Nanobody mutations against the thioesterase PaaI

The target is hydroxyphenylacetyl-CoA thioesterase PaaI from Pseudomonadota: MALPTDPQALAEHVTTYMYNNDPASQALGARITHVAPGAARMSMTVRADMLNGHKTCHGGFIFALADSTFAFACNSRNLPTVAAGCSIDYVAPAFEGDQLEANATEYHLAGRTGVYDVEVTNQQGQRIAIFRGRSYRLRGAVVEDPQANQ

The starting nanobody, numbered sequentially along its chain: DVQLVESGGGLVQPGGSLRLSCVASGFSVKENAMGWVRQAPGKGLEWVSDIYLGGPTDYADSVKGRFAISRDNAKNTLYLQMNRLKPEDTAVYYCARHSSTPRGRGPRSYDIAGQGTQVTVSS

Predicted starting complex, target first:
Amino acid sequence: MALPTDPQALAEHVTTYMYNNDPASQALGARITHVAPGAARMSMTVRADMLNGHKTCHGGFIFALADSTFAFACNSRNLPTVAAGCSIDYVAPAFEGDQLEANATEYHLAGRTGVYDVEVTNQQGQRIAIFRGRSYRLRGAVVEDPQANQ
Amino acid sequence: DVQLVESGGGLVQPGGSLRLSCVASGFSVKENAMGWVRQAPGKGLEWVSDIYLGGPTDYADSVKGRFAISRDNAKNTLYLQMNRLKPEDTAVYYCARHSSTPRGRGPRSYDIAGQGTQVTVSS
């Protein structure tokens, strides 16, 4: 089937393909709730097995949620893109049962590089973490169009 | 334009089954996170189940193991199979699309819902 030409439909198609081939995001229990060109949103429930000794969500799981959301945002135009570097600031604790949402948006594109901001909030809209990812674009396509350029 | 239409509700005895349908128009169910919520008489909305991009599903503890959400992309239709129904499942059931509006709303925010279908579980 030919790839969608509409940028929004393409973003949805690429994201579905990537998620189905992403055992890490699936194992995390992260769910894609929205995607657009240069943007993605994912949710995750904080499980008991994600807690540290202080009974809060381990920062590694919060990072994994933000990092996955960043990846879907930067690949959303079907241009294969990898992380070049990331940083995260944890600004409030998350607790068992919390419904976290990561919202990735494109801050800047220049040549092959991009900068994406990911905000992680809980079910009450409180900010849990702030993440910034730097991306690097590779050649090719995430999903190959079998009819294009054949 | 964008519309969701639920059907399949009715009166059923405890222990019975129903399958709810939700036909979408104006957008594709396969490309959106979708869910079911319900409202019992005199109560607020209660989340029941979600299905996400790529196919993963989640359920409220109260229905886990008894309800199954699914979709038929060719018919652009969302389903909720409800088994071993209990009187406490009595409610109006709404299908809904997850909000496309970012941030500040939290997870399980919906931007479109149908008019609902009544499910009554009574002996």
């Amino acid at each position: 089937m030919a790839l969608p030409t509409d940028p929004q439909a393409l973003a949805e198609h690429v994201t579905t393909y990537m998620y189905n081939n992403d055992p890490a995001s699936q194992a995390l229990g992260a769910r894609i709730t929205h995607v657009a060109p240069g943007a993605a949103r994912m949710s995750m429930t904080v499980r008991a097995d994600m807690l540290n000794g202080h009974k809060t969500c381990h920062g590694g799981f919060i990072f994994a949620l933000a990092d996955s959301t960043f990846a879907f945002a930067c690949n959303s135009r079907n241009l294969p893109t990898v992380a070049a570097g990331c940083s995260i600031d944890y600004v409030a604790p998350a607790f068992e049962g919390d419904q976290l949402e990561a919202n990735a948006t494109e801050y800047h594109l220049a040549g092959r590089t991009g900068v994406y901001d990911v905000e992680v909030t809980n079910q009450q809209g409180q900010r849990i973490a702030i993440f910034r990812g730097r991306s690097y674009r590779l050649r090719g396509a995430v999903v190959e169009d079998p009819q294009a350029n054949q | 334009d964008v519309q969701l239409v639920e059907s399949g509700g009715g009166l059923v005895q405890p222990g019975g089954s129903l399958r709810l349908s939700c036909v979408a128009s104006g957008f594709s169910v396969k490309e959106n996170a979708m869910g079911w919520v319900r409202q019992a008489p005199g109560k607020g909305l209660e989340w029941v189940s979600d299905i996400y991009l790529g196919g993963p599903t989640d359920y409220a503890d109260s229905v886990k193991g008894r309800f199954a959400i699914s979709r038929d992309n060719a018919k652009n239709t969302l389903y909720l199979q409800m088994n071993r129904l209990k009187p406490e499942d009595t409610a109006v059931y709404y299908c809904a699309r997850h909000s496309s509006t970012p941030r500040g709303r939290g997870p399980r925010s919906y931007d479109i819902a149908g008019q609902g279908t009544q499910v009554t579980v009574s002996s």

Nothing here is measured; the structures and outcomes are all computed predictions.

Problem. The nanobody's Pro56, in CDR2, rests against target Tyr19 and Arg31. What follows from mutating proline 56 to isoleucine?

Solution. Predicted affinity falls, and no reliable binding position emerges. Isoleucine is also nonpolar, so proline's shape or stiffness probably matters.

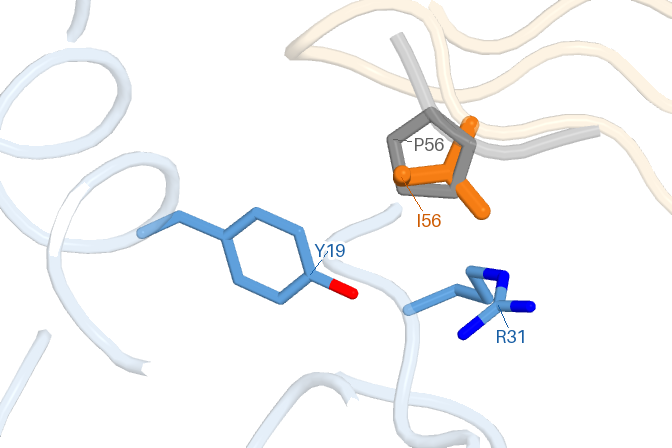
Proline 56 (gray) to isoleucine (orange), with target Tyr19 and Arg31 (blue). The close-ups each come from a single predicted structure, whose polar contacts are dashed; the text goes by what most predictions agree on, which may be fewer bonds.

Problem. In CDR3, Thr101 makes a backbone hydrogen bond to target Arg41. How does threonine 101 to tyrosine fare?

Solution. This design is expected to be a weaker binder. Its placement is uncertain, but the large ring may crowd the loop's approach to Arg41.

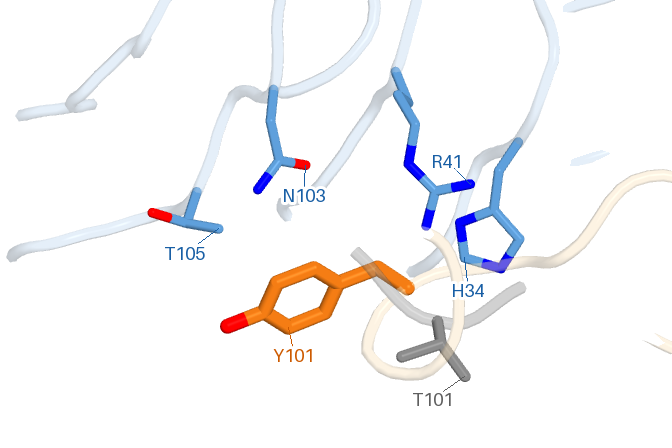
Threonine 101 to tyrosine, overlaid on the earlier pose, with target His34, Arg41 and Asn103.

Problem. Asp58, in CDR2, forms a salt bridge with target Arg31. What does aspartate 58 to phenylalanine do?

Solution. The design is predicted to bind far more weakly, with no well-defined complex. Removing the arginine's negatively charged partner is the likely cause.

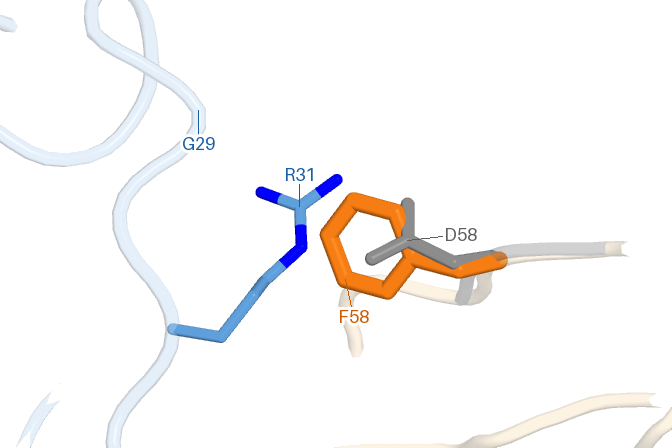
Aspartate 58 to phenylalanine, overlaid on the earlier pose, with target Gly29 and Arg31.

Problem. The backbone of Ser100, in CDR3, hydrogen-bonds to target Arg41. What about serine 100 to proline?

Solution. Predicted affinity rises, and this replaces the start as the working design. Pro100 only grazes target His34 and Arg41, so contacts do not explain the gain. Proline may hold the loop in a suitable shape.

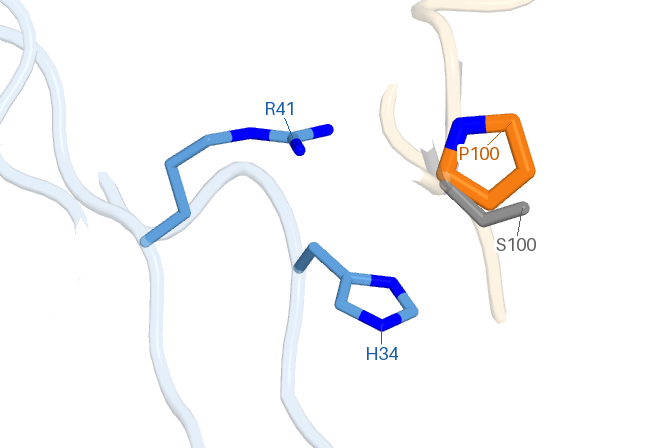
Serine 100 to proline, with target His34 and Arg41.

Problem. Asn32, in CDR1, has no consistent contact with the target. What is the effect of asparagine 32 to leucine?

Solution. Predicted affinity is about the same, and the mutation is not kept. The leucine brushes target Thr33 and His34, probably too lightly to matter.

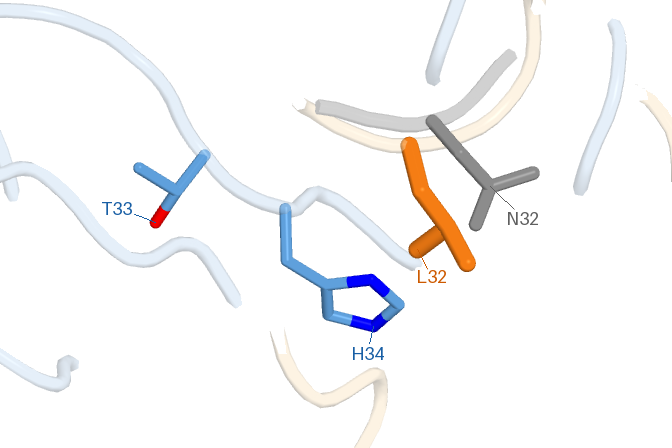
Asparagine 32 to leucine, with target Thr33 and His34.

Problem. The working design retains Pro56 against target Tyr19 and Arg31. How does proline 56 to glycine compare?

Solution. A much weaker binder is expected, and its position is unresolved. Glycine and isoleucine both free the backbone from proline's ring, suggesting that this constraint helps CDR2 fit.

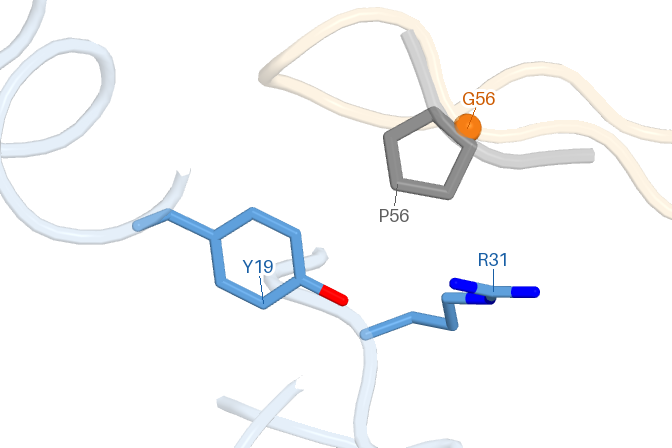
Proline 56 to glycine, with target Tyr19 and Arg31.

Problem. The nanobody's Pro100 lightly touches target His34 and Arg41. What happens with proline 100 to tyrosine?

Solution. Predicted affinity falls sharply, leaving no trustworthy pose. Added bulk or lost loop stiffness could be responsible.

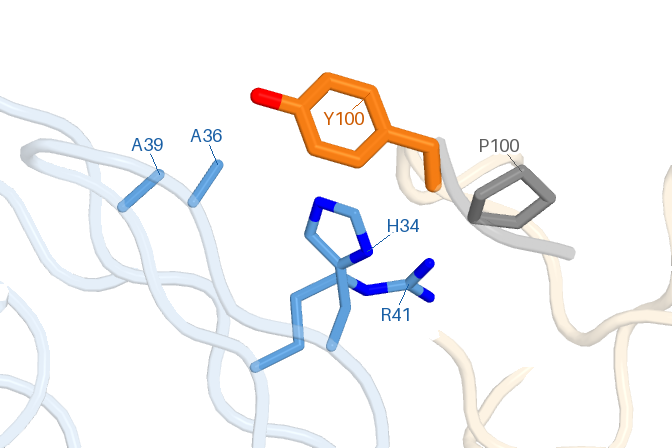
Proline 100 to tyrosine, with target His34, Ala36, Ala39 and Arg41.

Problem. Gly54, in CDR2, just reaches Thr16 and Asn20 on a target helix. What does glycine 54 to alanine change?

Solution. The design is predicted to bind more tightly and becomes the working design. Ala54 sits against target Thr16 and Tyr19, while the neighboring Leu53 gains contact with target His34. The added methyl group probably fills a small gap and may steady the loop.

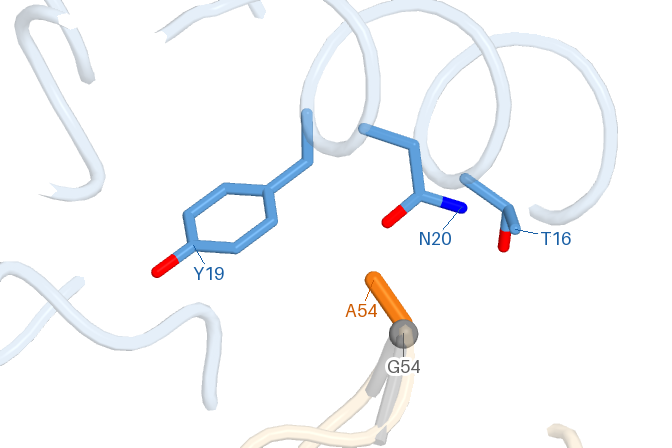
Glycine 54 to alanine, with target Thr16, Tyr19 and Asn20.

Problem. The nanobody's Asp58 still pairs with target Arg31. How does aspartate 58 to asparagine fare?

Solution. Predicted affinity drops steeply, and the complex cannot be modelled with confidence. Asparagine has nearly aspartate's shape but is neutral, which points to charge as the important property.

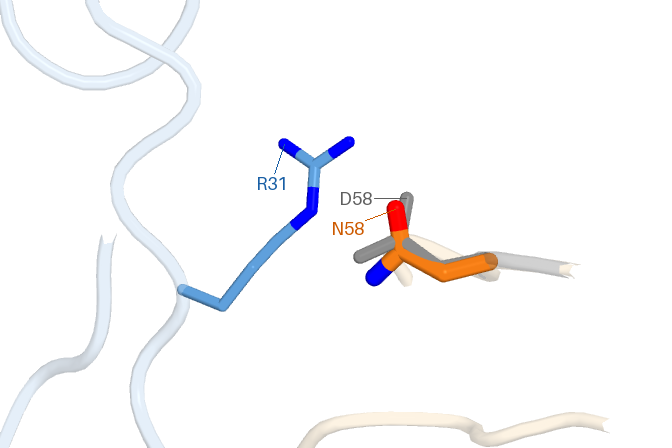
Aspartate 58 to asparagine, overlaid on the earlier pose, with target Arg31.

Problem. Tyr52, in CDR2, lies across Arg31, Ile32 and Thr33 of a target strand. What follows from tyrosine 52 to leucine?

Solution. This is expected to be a far weaker binder, with no settled placement. Leucine probably cannot cover the strand as the broad, flat ring does.

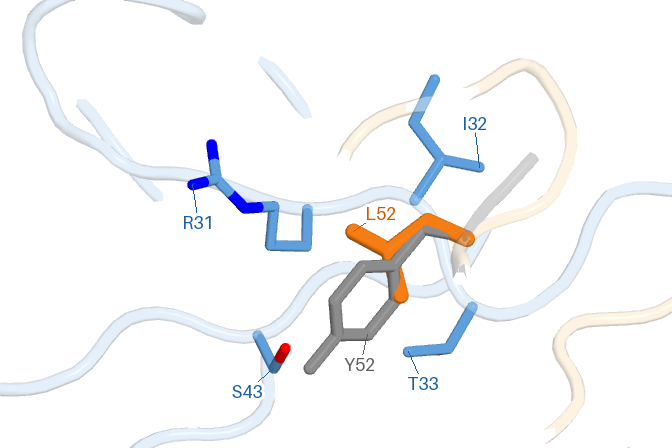
Tyrosine 52 to leucine, overlaid on the earlier pose, with target Arg31, Ile32 and Thr33.

Problem. Given the salt bridge from the nanobody's Asp58 to target Arg31, what does aspartate 58 to serine do?

Solution. Much weaker binding is predicted, and the pose is uncertain. Aromatic, amide and small hydroxyl side chains all fare badly here, consistent with a need for negative charge.

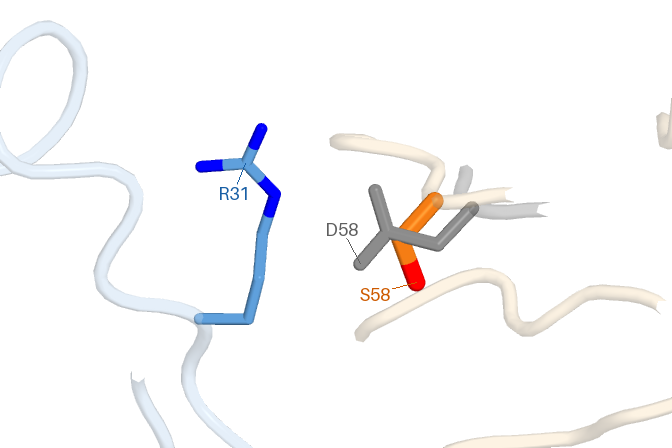
Aspartate 58 to serine, with target Arg31.

Problem. Leu53, in CDR2, nestles against target Ile32, His34 and Val35, and shares a backbone-to-backbone hydrogen bond with Ile32. What about leucine 53 to glutamine?

Solution. Predicted affinity falls a long way, and no dependable arrangement is found. A polar amide likely suits this largely nonpolar patch poorly.

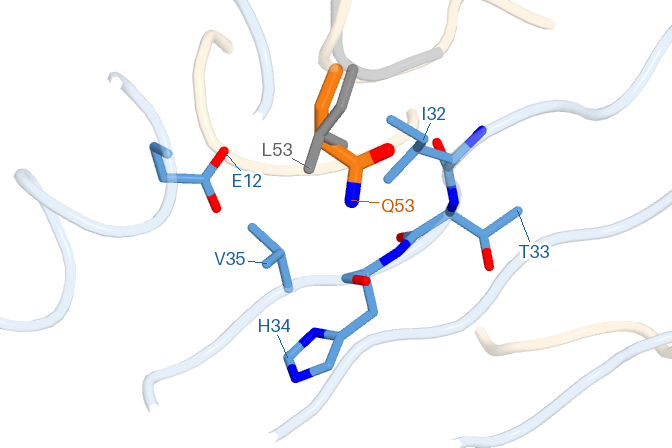
Leucine 53 to glutamine, overlaid on the earlier pose, with target Ile32, His34 and Val35.

Problem. In the working design, which now carries Ala54, the backbone of Pro100 hydrogen-bonds to target Arg41. How does proline 100 to tyrosine fare in this setting?

Solution. The design is predicted to bind more weakly. Tyr100 does lie against target His34 and Arg41, but that packing apparently fails to replace what proline provides, perhaps a backbone shape suited to the hydrogen bond.

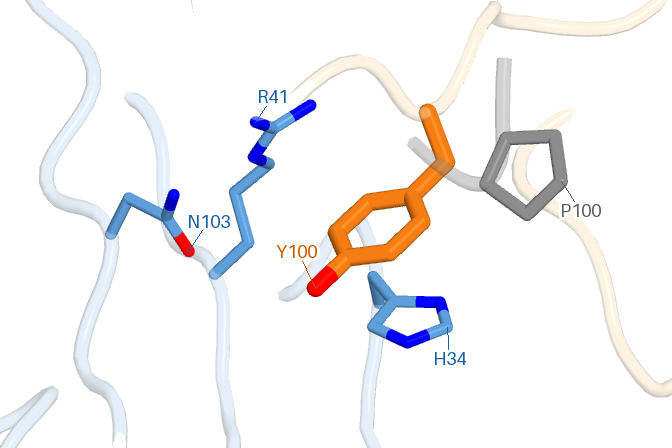
Proline 100 to tyrosine, with target His34, Arg41 and Asn103.

Problem. The nanobody's Leu53 contacts target Ile32, His34 and Val35. What is the effect of leucine 53 to phenylalanine?

Solution. The result is expected to be a much weaker binder. Phe53 keeps the backbone bond to target Ile32 and touches Glu12, Thr15, Ile32 and Val35, but no longer His34. Together with the glutamine result, this suggests that the site needs leucine's shape as well as its nonpolar character.

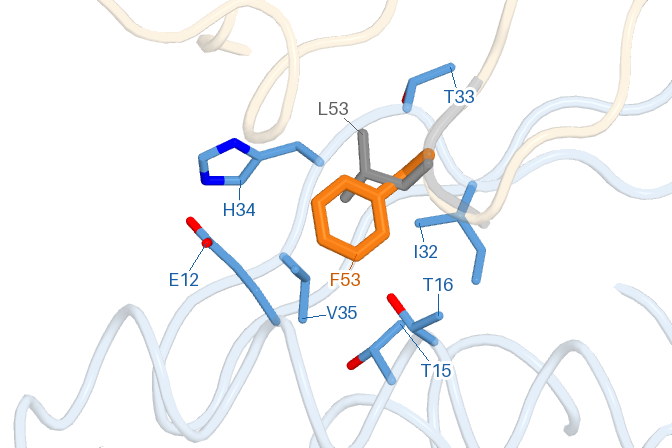
Leucine 53 to phenylalanine, with target Glu12, Thr15, Ile32, His34 and Val35.

Problem. Glu31, in CDR1, sits against Glu12 on a target helix. What happens with glutamate 31 to serine?

Solution. Predicted affinity rises, and the mutation is kept. Ser31 hydrogen-bonds to target Glu12. The likely benefit is that two negative charges no longer repel, and a hydroxyl partners the target's carboxylate instead.

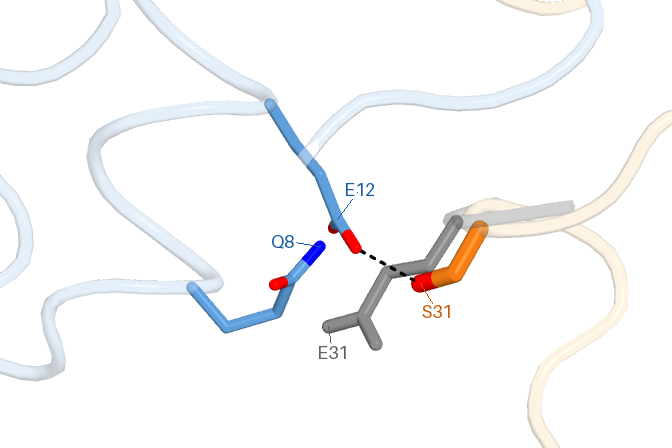
Glutamate 31 to serine, with target Gln8 and Glu12.

The best design of the series combines serine 100 to proline, glycine 54 to alanine and glutamate 31 to serine. It is predicted to bind far more tightly than the start, although confidence in its modelled interface is moderate.

Its sequence is: DVQLVESGGGLVQPGGSLRLSCVASGFSVKSNAMGWVRQAPGKGLEWVSDIYLAGPTDYADSVKGRFAISRDNAKNTLYLQMNRLKPEDTAVYYCARHSPTPRGRGPRSYDIAGQGTQVTVSS

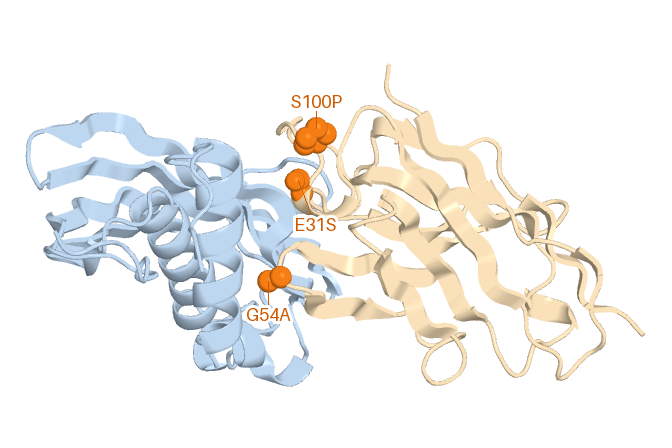
The whole final complex, with the target pale blue, the nanobody pale orange and the side chains that differ from the start as orange spheres.

Against this target, the predictions favor a closely fitted CDR2. That means aromatic Tyr52 and branched, nonpolar Leu53 along the target strand from Arg31 to Val35, small Ala54 against target Thr16 and Tyr19, rigid Pro56 beside Tyr19, and negatively charged Asp58 opposite target Arg31. In CDR1, they favor a small, neutral hydrogen-bond donor at position 31, facing target Glu12. In CDR3, they favor proline at position 100, whose backbone joins that of Ser99 in bonding to target Arg41.

On the nanobody, the predictions argue against an acid at position 31, a neutral residue at 58, leucine at 52, a polar or aromatic replacement at 53, loss of the proline at 56, and bulky tyrosine at 100 or 101.